# Substitutions in a minibinder against DabB

The target is the DabB protein from Mongoliitalea, possibly a single domain of it.

Target sequence: MSSRRNFIRNVALGSTLVAMPHVTFAGRSEQPMIHQVFFWLNQEVDVQEFIQEAQILSRIDTVKRFYIGTPAATVERDVIDSSYSIACTFFFDSVADEQKYQVDPQHLAFIERNSNKWSKVVVYDFTI

Starting binder sequence: HEVTEEEYKEALKYIELIIRVVAKIAEEFVDKGVEMSVEIEENDDAIEAYIDLKIGDEVLRIEAEYDFDEEEFSYHLDILELKNKIQEMLKSQ

Predicted starting complex, target first:
Amino acid sequence: MSSRRNFIRNVALGSTLVAMPHVTFAGRSEQPMIHQVFFWLNQEVDVQEFIQEAQILSRIDTVKRFYIGTPAATVERDVIDSSYSIACTFFFDSVADEQKYQVDPQHLAFIERNSNKWSKVVVYDFTI
Amino acid sequence: HEVTEEEYKEALKYIELIIRVVAKIAEEFVDKGVEMSVEIEENDDAIEAYIDLKIGDEVLRIEAEYDFDEEEFSYHLDILELKNKIQEMLKSQ
């Protein structure tokens, strides 16, 4: 049946999405990229348990490298922001592979189980 | 192309999962009056979910789709961003 809903047009109703679509695809989508995520965990959360839970993300097919840790004990300097609890670094072969990670059932399941454990998240995506 | 039972079940797994994730996040704000509703629409091309969060007088809509021809699941909002966005909308009211 070809009774098409106007789903595509409704996706454009979100002002944030309308403002960003063409900029998102302006980059070189076949370049390798790094996806860095910084979590501020709620005070009651066991950091080591959170790190253990996050290991499943490294098993997602498109994730080529995965590092997770806590702020390093370097000498304090004004340019260092060590206010986060957890830093994750993911290597992807492309932006398209990062998109596949975003929709992967294991990634979504991790969010479902753990989203109540952080109060803030910051993401940096950059090509290499 | 005729959608097989296996393809339909696979699509429902993704659609159900995004709905559960949004619901899990939204329940953190039930005491602030956030309400959730979902509309599922199906046709030969796709299963589409329209997930609405009523946040005060405003509605945040998350649109998700499993496209049978492309065999692709997608949604338009970064799920890590959702909690921040709910918090922003609550503060603006």
């Amino acid at each position: 049946m070809s009774s098409r809903r106007n789903f595509i047009r409704n996706v454009a109703l979100g002002s944030t999405l309308v403002a960003m679509p063409h900029v998102t695809f302006a980059g070189r989508s076949e370049q390798p990229m790094i996806h860095q995520v910084f979590f501020w965990l709620n005070q009651e959360v066991d950091v080591q348990e959170f790190i253990q839970e996050a290991q499943i993300l490294s098993r997602i097919d498109t994730v080529k490298r995965f590092y997770i840790g806590t702020p390093a004990a370097t000498v304090e300097r004004d340019v260092i922001d060590s206010s986060y609890s957890i830093a994750c670094t993911f290597f992807f072969d492309s932006v398209a592979d990062e998109q596949k990670y975003q929709v992967d059932p294991q990634h979504l399941a991790f969010i479902e189980r753990n989203s109540n454990k952080w109060s803030k998240v910051v993401v940096y995506d950059f090509t290499i | 192309h005729e959608v097989t039972e296996e393809e339909y079940k696979e699509a429902l797994k993704y659609i159900e999962l995004i709905i559960r994730v949004v619901a899990k996040i939204a329940e953190e704000f039930v005491d602030k009056g956030v309400e959730m509703s979902v509309e599922i629409e199906e046709n030969d091309d796709a299963i589409e979910a329209y997930i609405d969060l009523k946040i005060g007088d405003e509605v945040l809509r998350i649109e998700a789709e499993y496209d049978f021809d492309e065999e692709e699941f997608s949604y338009h909002l970064d799920i890590l961003e959702l909690k921040n966005k709910i918090q922003e909308m609550l503060k603006s009211q």

Every structure here, and every verdict on whether binding rises, falls or holds, is computed rather than measured.

## Step 1

What does changing the binder's leucine 17 to phenylalanine do to target engagement?

Prediction: Probably weaker engagement. Leu17, in the first helix, rests against the target's Pro105 and Leu108. The variant cannot be placed reliably on the target, so its contacts are unknown, though the rigid ring may be too bulky here. The starting design remains the incumbent.

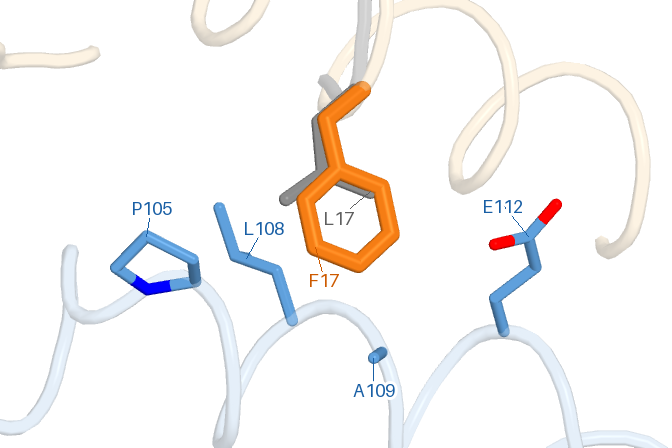
Leucine 17 to phenylalanine, overlaid on the earlier pose, with the old side chain gray, the new one orange, and target Pro105, Leu108, Ala109 and Glu112 blue. Throughout, dashed lines are the polar contacts of just the one model drawn; only those that persist from model to model count as bonds in the text.

## Step 2

Do glutamate 28 to glutamine, asparagine 43 to aspartate and aspartate 45 to tyrosine make this binder stickier?

Prediction: Yes, stickier in the model. Gln28, in the first helix, keeps glutamate's contact with target Asn116 and adds a hydrogen bond to Ser115. Its amide can donate hydrogen bonds, which a carboxylate cannot. Neither Asp43 in the first strand nor Tyr45 in a loop touches the target steadily. The new bond is a plausible cause, but it is not tested alone. All three substitutions enter the incumbent.

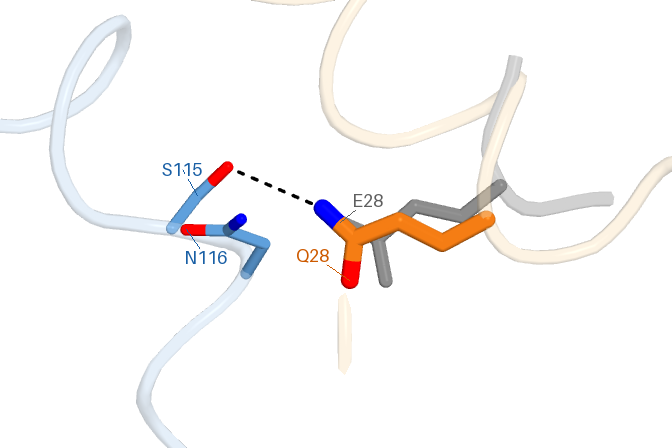
Glutamate 28 to glutamine, beside target Ser115 and Asn116.

## Step 3

Relative to the incumbent, is a variant with tyrosine 45 to glutamate and leucine 80 to isoleucine tighter or looser?

Prediction: Neither; computed affinity is about the same. In the binder's second helix, Ile80 keeps leucine's contacts with target Ile111, Trp118 and Val121 while trading Val37 for Phe39. Glu45 reaches target Arg5. The hydrophobic patch seems to accept either isomer, and neither substitution is kept.

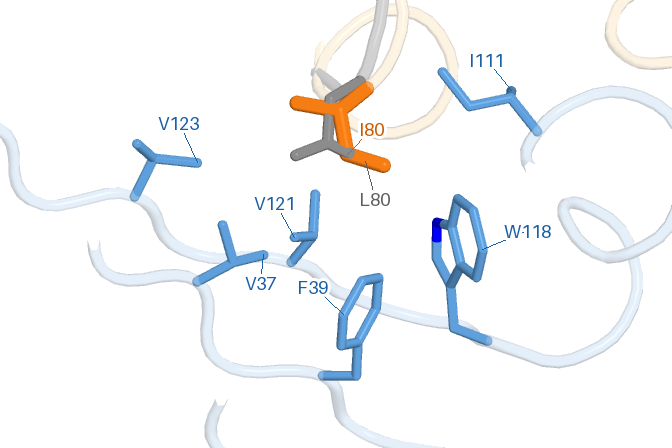
Leucine 80 to isoleucine, among target Val37, Phe39, Ile111, Trp118 and Val121.

## Step 4

What follows for target engagement from valine 21 to isoleucine?

Prediction: Probably much weaker engagement. Val21, in the first helix, nestles against target Leu108, Ile111 and Glu112. Isoleucine loses Ile111, and as the binder moves, its Leu17 leaves target Pro105 and its Gln28 stops bonding to Ser115. One extra carbon apparently pushes the helix out of a snug seat. Valine stays.

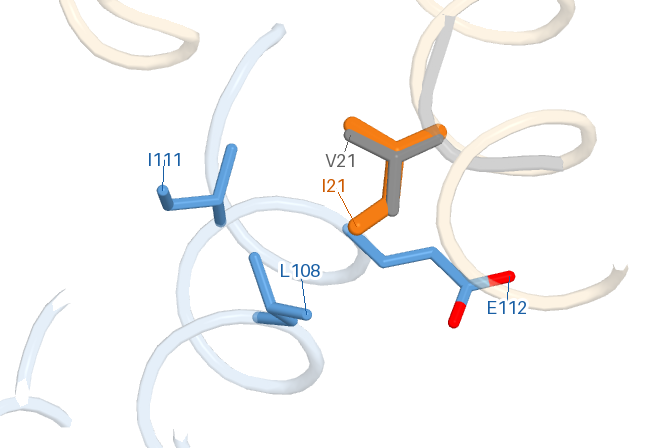
Valine 21 to isoleucine, with the old binder overlaid on the new pose, near target Leu108, Ile111 and Glu112.

## Step 5

Is the binder stickier with lysine 24 to asparagine and alanine 64 to lysine?

Prediction: No, it is expected to be far less sticky. Asn24, in the first helix, still meets target Glu112 but lacks lysine's complementary charge. Position 64, in the third strand, has no steady target contact either way. Elsewhere, binder Tyr75 loses its hydrogen bond to the target's Gln102 backbone and its contacts with Val103 and Leu108. Either substitution could be responsible, and both are dropped.

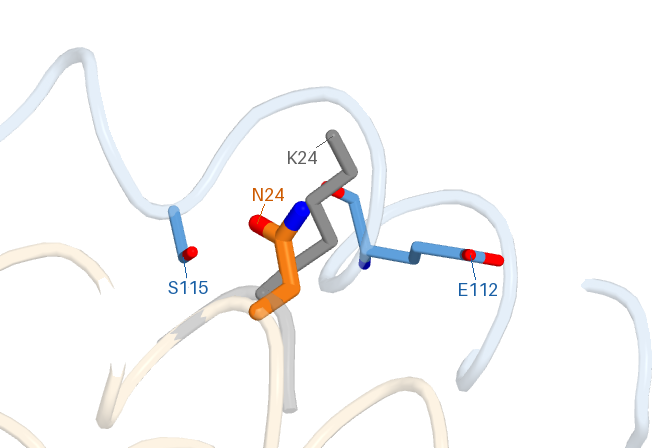
Lysine 24 to asparagine, beside target Glu112 and Ser115.

## Step 6

Do isoleucine 25 to arginine and glutamate 48 to phenylalanine give a tighter or a looser binder?

Prediction: Much looser, as modelled. Ile25, in the first helix, lies against target Ser115. Glu48, in the second strand, touches target Phe7 and forms a salt bridge with Arg9. No dependable arrangement emerges for the variant. A long charged side chain at 25 might disrupt packing, and a ring at 48 cannot form the salt bridge, but these effects cannot be separated. The incumbent stands.

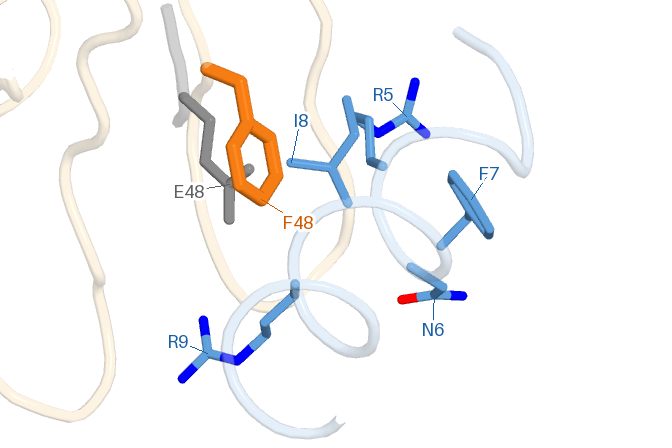
Glutamate 48 to phenylalanine, near target Arg5, Phe7 and Arg9.

## Step 7

How does engagement respond to leucine 17 to alanine, aspartate 43 to serine and aspartate 69 to glutamate?

Prediction: It probably weakens. Ala17 loses target Pro105 and only grazes Leu108. Position 43 and loop position 69 have no lasting target contact before or after. Lost hydrophobic packing at 17 is the likeliest explanation, although this step does not isolate it. None is carried forward.

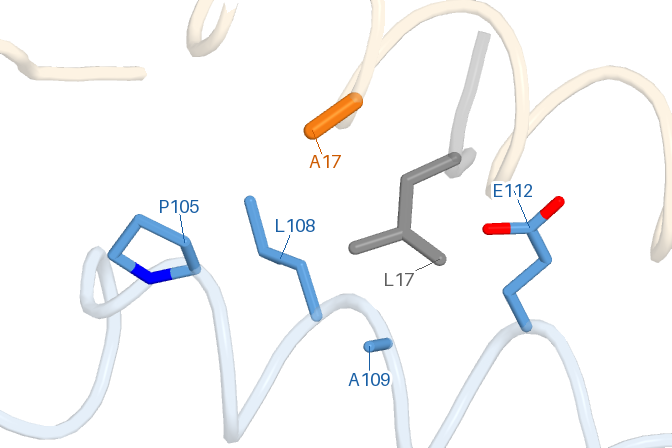
Leucine 17 to alanine, near target Pro105, Leu108, Ala109 and Glu112.

## Step 8

Does glutamate 81 to leucine make this binder stickier?

Prediction: Yes, it is computed to be stickier. Glu81, in the second helix, only brushes target Val121, whereas leucine settles against Val121 and Val123. These nonpolar strand residues offer a carboxylate no partner, so covering them with a hydrophobic side chain likely explains the gain. Leu81 joins the incumbent.

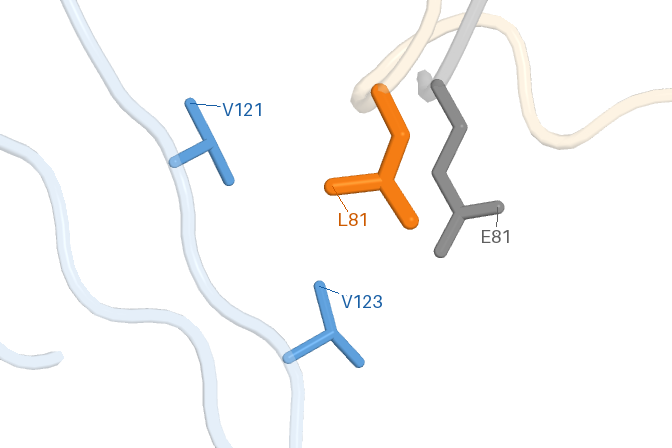
Glutamate 81 to leucine, beside target Val121 and Val123.

## Step 9

Against the incumbent, is binding tighter or looser with isoleucine 18 to glutamate and tyrosine 50 to isoleucine?

Prediction: Binding is expected to be far looser. Ile18, in the first helix, has a marginal contact with target Leu108 that glutamate lacks. Position 50, in the second strand, holds no steady contact in either form. The contacts do not explain so large a loss; the binder's own core may be disturbed. Both substitutions are discarded.

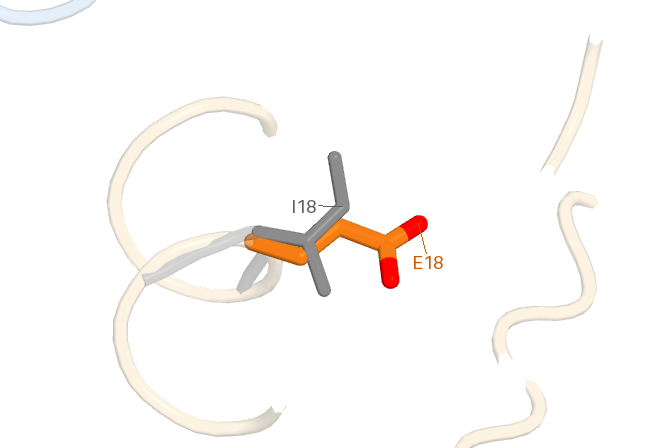
Isoleucine 18 to glutamate, with the old binder overlaid on the new pose and no target residue close enough to draw.

## Step 10

What is the consequence of leucine 17 to valine and glutamate 48 to tyrosine for engagement?

Prediction: Probably much weaker engagement. Val17 keeps target Leu108 but misses Pro105. In this comparison, neither residue at 48 touches the target consistently. Valine is shorter than leucine and less suited to a helix, which may matter, but Tyr48 could share the blame. The incumbent is unchanged.

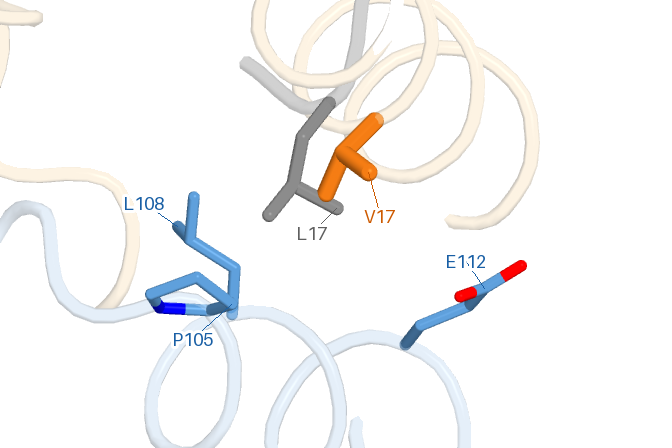
Leucine 17 to valine, near target Pro105, Leu108 and Glu112.

## Step 11

Would leucine 81 to aspartate leave the binder stickier?

Prediction: No, less sticky in the model. Aspartate gives up target Val121 and Val123, and the neighboring binder residue Leu80 loses target Phe39. Together with step 8, this suggests that the patch prefers a hydrophobic side chain to an acidic one. Leu81 is retained.

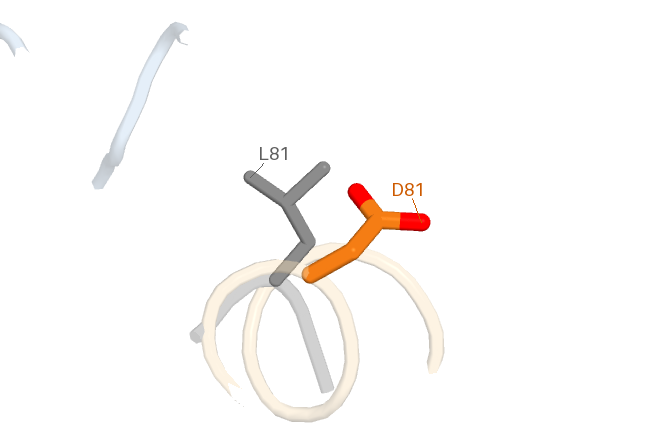
Leucine 81 to aspartate, with the old binder overlaid on the new pose and no target residue near enough to show.

## Step 12

Is the variant with tyrosine 45 to tryptophan and phenylalanine 73 to tyrosine tighter or looser?

Prediction: Neither; modelled affinity roughly matches the incumbent's. Tyr45 skims target Ala12, while tryptophan lies against Phe7. In the fourth strand, Tyr73 preserves phenylalanine's contact with target Val103. Binder Tyr14 also gains a hydrogen bond to the Val103 backbone and a contact with target Leu108. These additions bring no clear benefit, and the pair is not adopted.

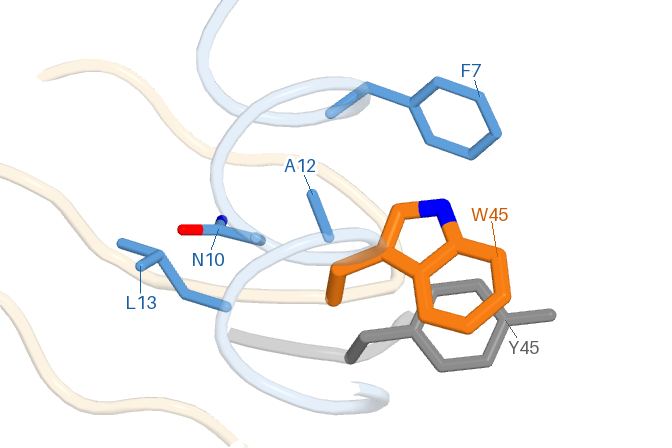
Tyrosine 45 to tryptophan, near target Phe7, Asn10, Ala12 and Leu13.

## Step 13

With Leu81 now present, how do tyrosine 45 to glutamate and leucine 80 to isoleucine affect engagement?

Prediction: Probably no real change. Glu45 finds no steady partner this time. Ile80 holds target Phe39, Ile111 and Trp118 but gives up Val37 and Val121. Keeping the center of the patch covered appears to be enough. The incumbent stays.

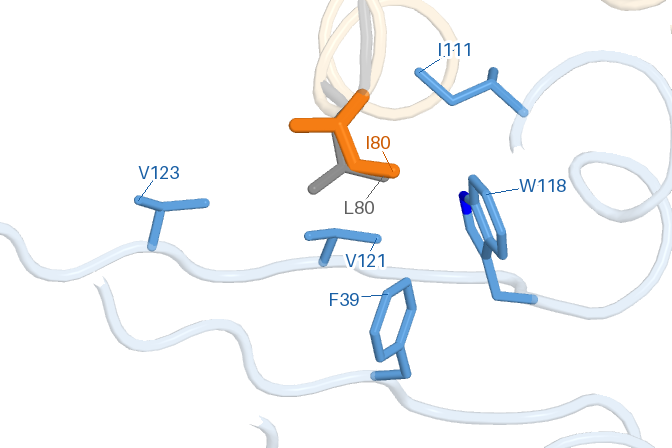
Leucine 80 to isoleucine, with the old binder overlaid on the new pose, among target Phe39, Ile111, Trp118 and Val121.

## Step 14

Does lysine 83 to leucine make the binder stickier?

Prediction: No, it is computed to be far less sticky. From the second helix, Lys83 hydrogen bonds to the backbone of target Ser115 and Trp118. Leucine's side chain cannot do this and makes only faint contact with target Ile111 and Ser115. The binder takes up a different pose, suggesting that lysine's amino group anchors it. Lys83 remains.

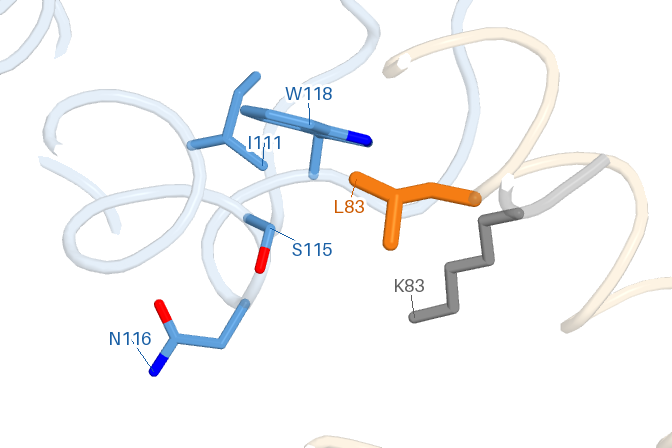
Lysine 83 to leucine, near target Ile111, Ser115, Asn116 and Trp118.

## Step 15

Do aspartate 43 to alanine and glutamate 48 to asparagine tighten or loosen binding?

Prediction: Neither; expected affinity is about equal. Ala43 loses a glancing contact with target Arg9, and position 48 has no steady contact before or after. Neither acidic side chain seems essential. The incumbent carries on without these substitutions.

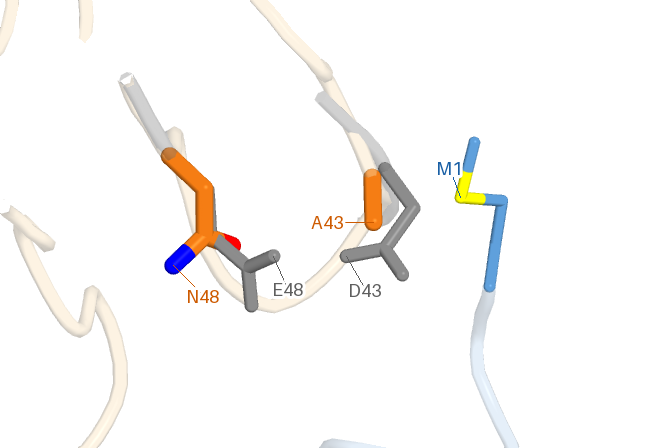
Glutamate 48 to asparagine and aspartate 43 to alanine, with the old binder overlaid on the new pose, near target Met1.

## Step 16

What do glutamate 39 to lysine and leucine 80 to isoleucine mean for engagement?

Prediction: Probably stronger engagement. Binder position 39, in the first strand, has no steady target contact with either charge. Ile80 again keeps target Phe39, Ile111 and Trp118 while losing Val37 and Val121, and binder Tyr75 loses its packing against target Gln102. These contacts do not account for the gain. Ile80 makes little difference when paired with Glu45, so Lys39 may help indirectly, but neither is tested alone. Both enter the incumbent.

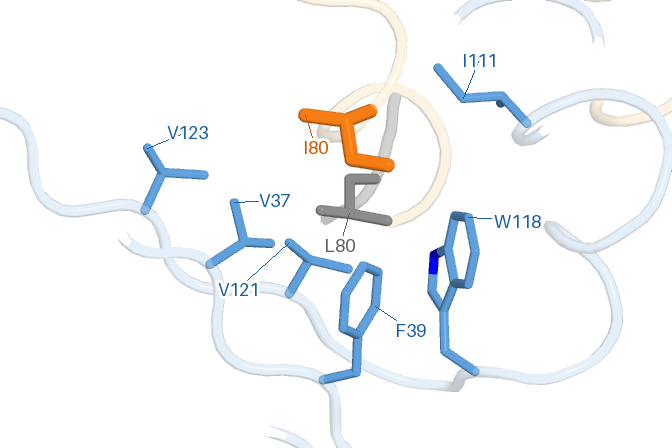
Leucine 80 to isoleucine, among target Val37, Phe39, Ile111, Trp118 and Val121.

## Step 17

Is the binder stickier with aspartate 69 to glutamate alone?

Prediction: No, about equally sticky in the model. The substitution keeps the charge and slightly lengthens a loop residue that has no lasting target contact, so it probably has little to influence. Asp69 stays.

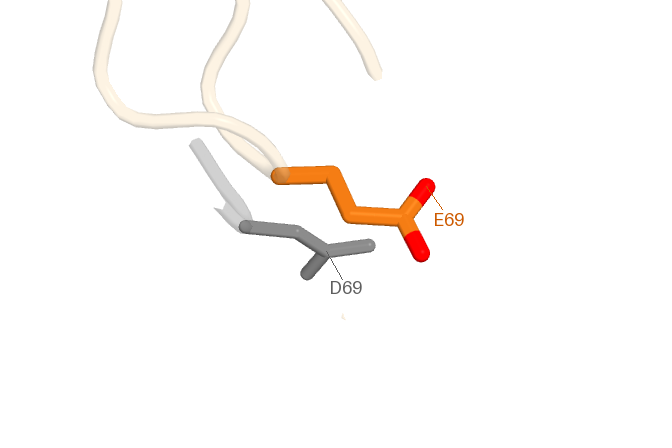
Aspartate 69 to glutamate, with no target residue close enough to draw.

## Step 18

Relative to the current incumbent, is the valine 21 to isoleucine variant tighter or looser?

Prediction: Far looser, as computed. Ile21 again loses target Ile111, as does binder Ile80, and binder Gln28 and Lys83 both lose their hydrogen bonds to target Ser115. A new bond from the Ile80 backbone to target Trp118 does not compensate. The repeated result suggests that there is little spare room at 21. Valine is kept.

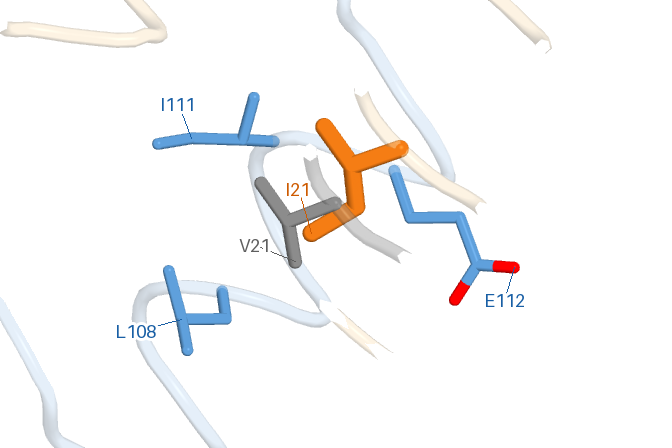
Valine 21 to isoleucine, near target Leu108, Ile111 and Glu112.

## Step 19

What happens to engagement with leucine 17 to alanine alone?

Prediction: It is probably weaker. Ala17 touches target Leu108 but not Pro105, and here the loss can be assigned to this substitution. Since variants with phenylalanine and valine also fare worse, leucine seems to offer the needed reach without excess bulk. The incumbent keeps Leu17.

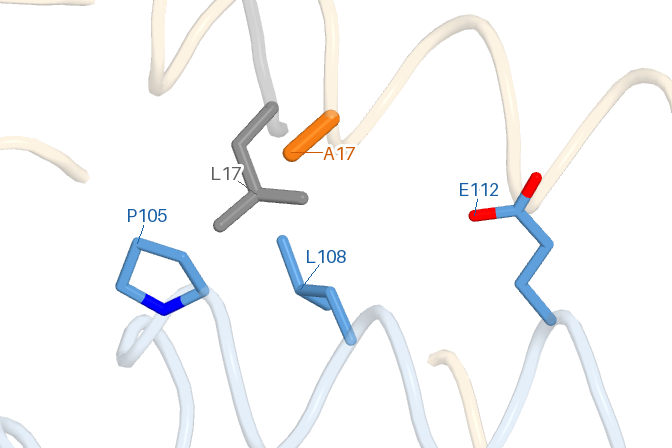
Leucine 17 to alanine, beside target Pro105, Leu108 and Glu112.

## The best design and what the target wants

The best design is the incumbent from step 16. It carries glutamate 28 to glutamine, glutamate 39 to lysine, asparagine 43 to aspartate, aspartate 45 to tyrosine, leucine 80 to isoleucine and glutamate 81 to leucine. It is predicted to bind far better than the starting design, with a confidently modelled interface.

Final binder sequence: HEVTEEEYKEALKYIELIIRVVAKIAEQFVDKGVEMSVKIEEDDYAIEAYIDLKIGDEVLRIEAEYDFDEEEFSYHLDIILLKNKIQEMLKSQ

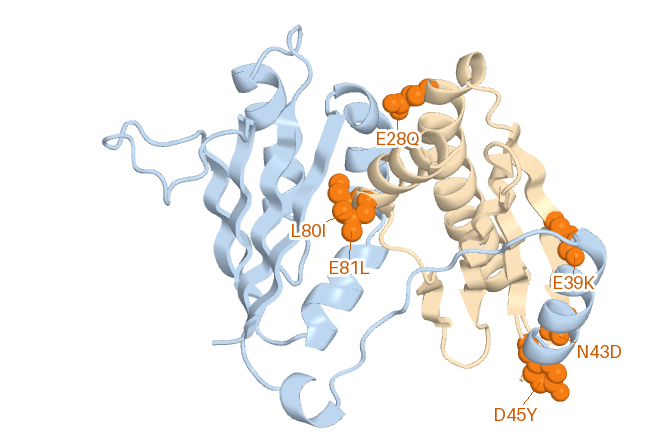
The final complex, with the target pale blue, the binder pale orange and side chains that differ from the start as orange spheres.

Along the target's helical face, the predictions favor closely fitted hydrophobic side chains: binder Leu17 against Pro105 and Leu108, and Val21 against Leu108, Ile111 and Glu112. Binder Tyr14, Ile25, Phe73, Tyr75 and Ile79 extend this packing. Over the adjoining patch, they favor leucine or isoleucine at 80, facing target Phe39, Ile111 and Trp118, and leucine at 81, facing Val121.

Around these contacts, the models favor polar anchors, most clearly binder Lys83 bonding to the target's Ser115 and Trp118 backbone. Binder Gln28 bonds to Ser115, and Arg20 forms a salt bridge with Glu112, which Lys24 also touches. Binder Tyr75, Asn84 and Gln87 bond to the target backbone at Gln102, Val121 and Ser119, respectively, although none of these is substituted.

The predictions argue against shrinking or enlarging Leu17, adding bulk at 21, placing an acid at 81 or making 83 hydrophobic. Substitutions at 18, 24, 25, 50 and 64, and aromatic rings at 48, deserve caution, though each appears only in a pair with a large predicted loss.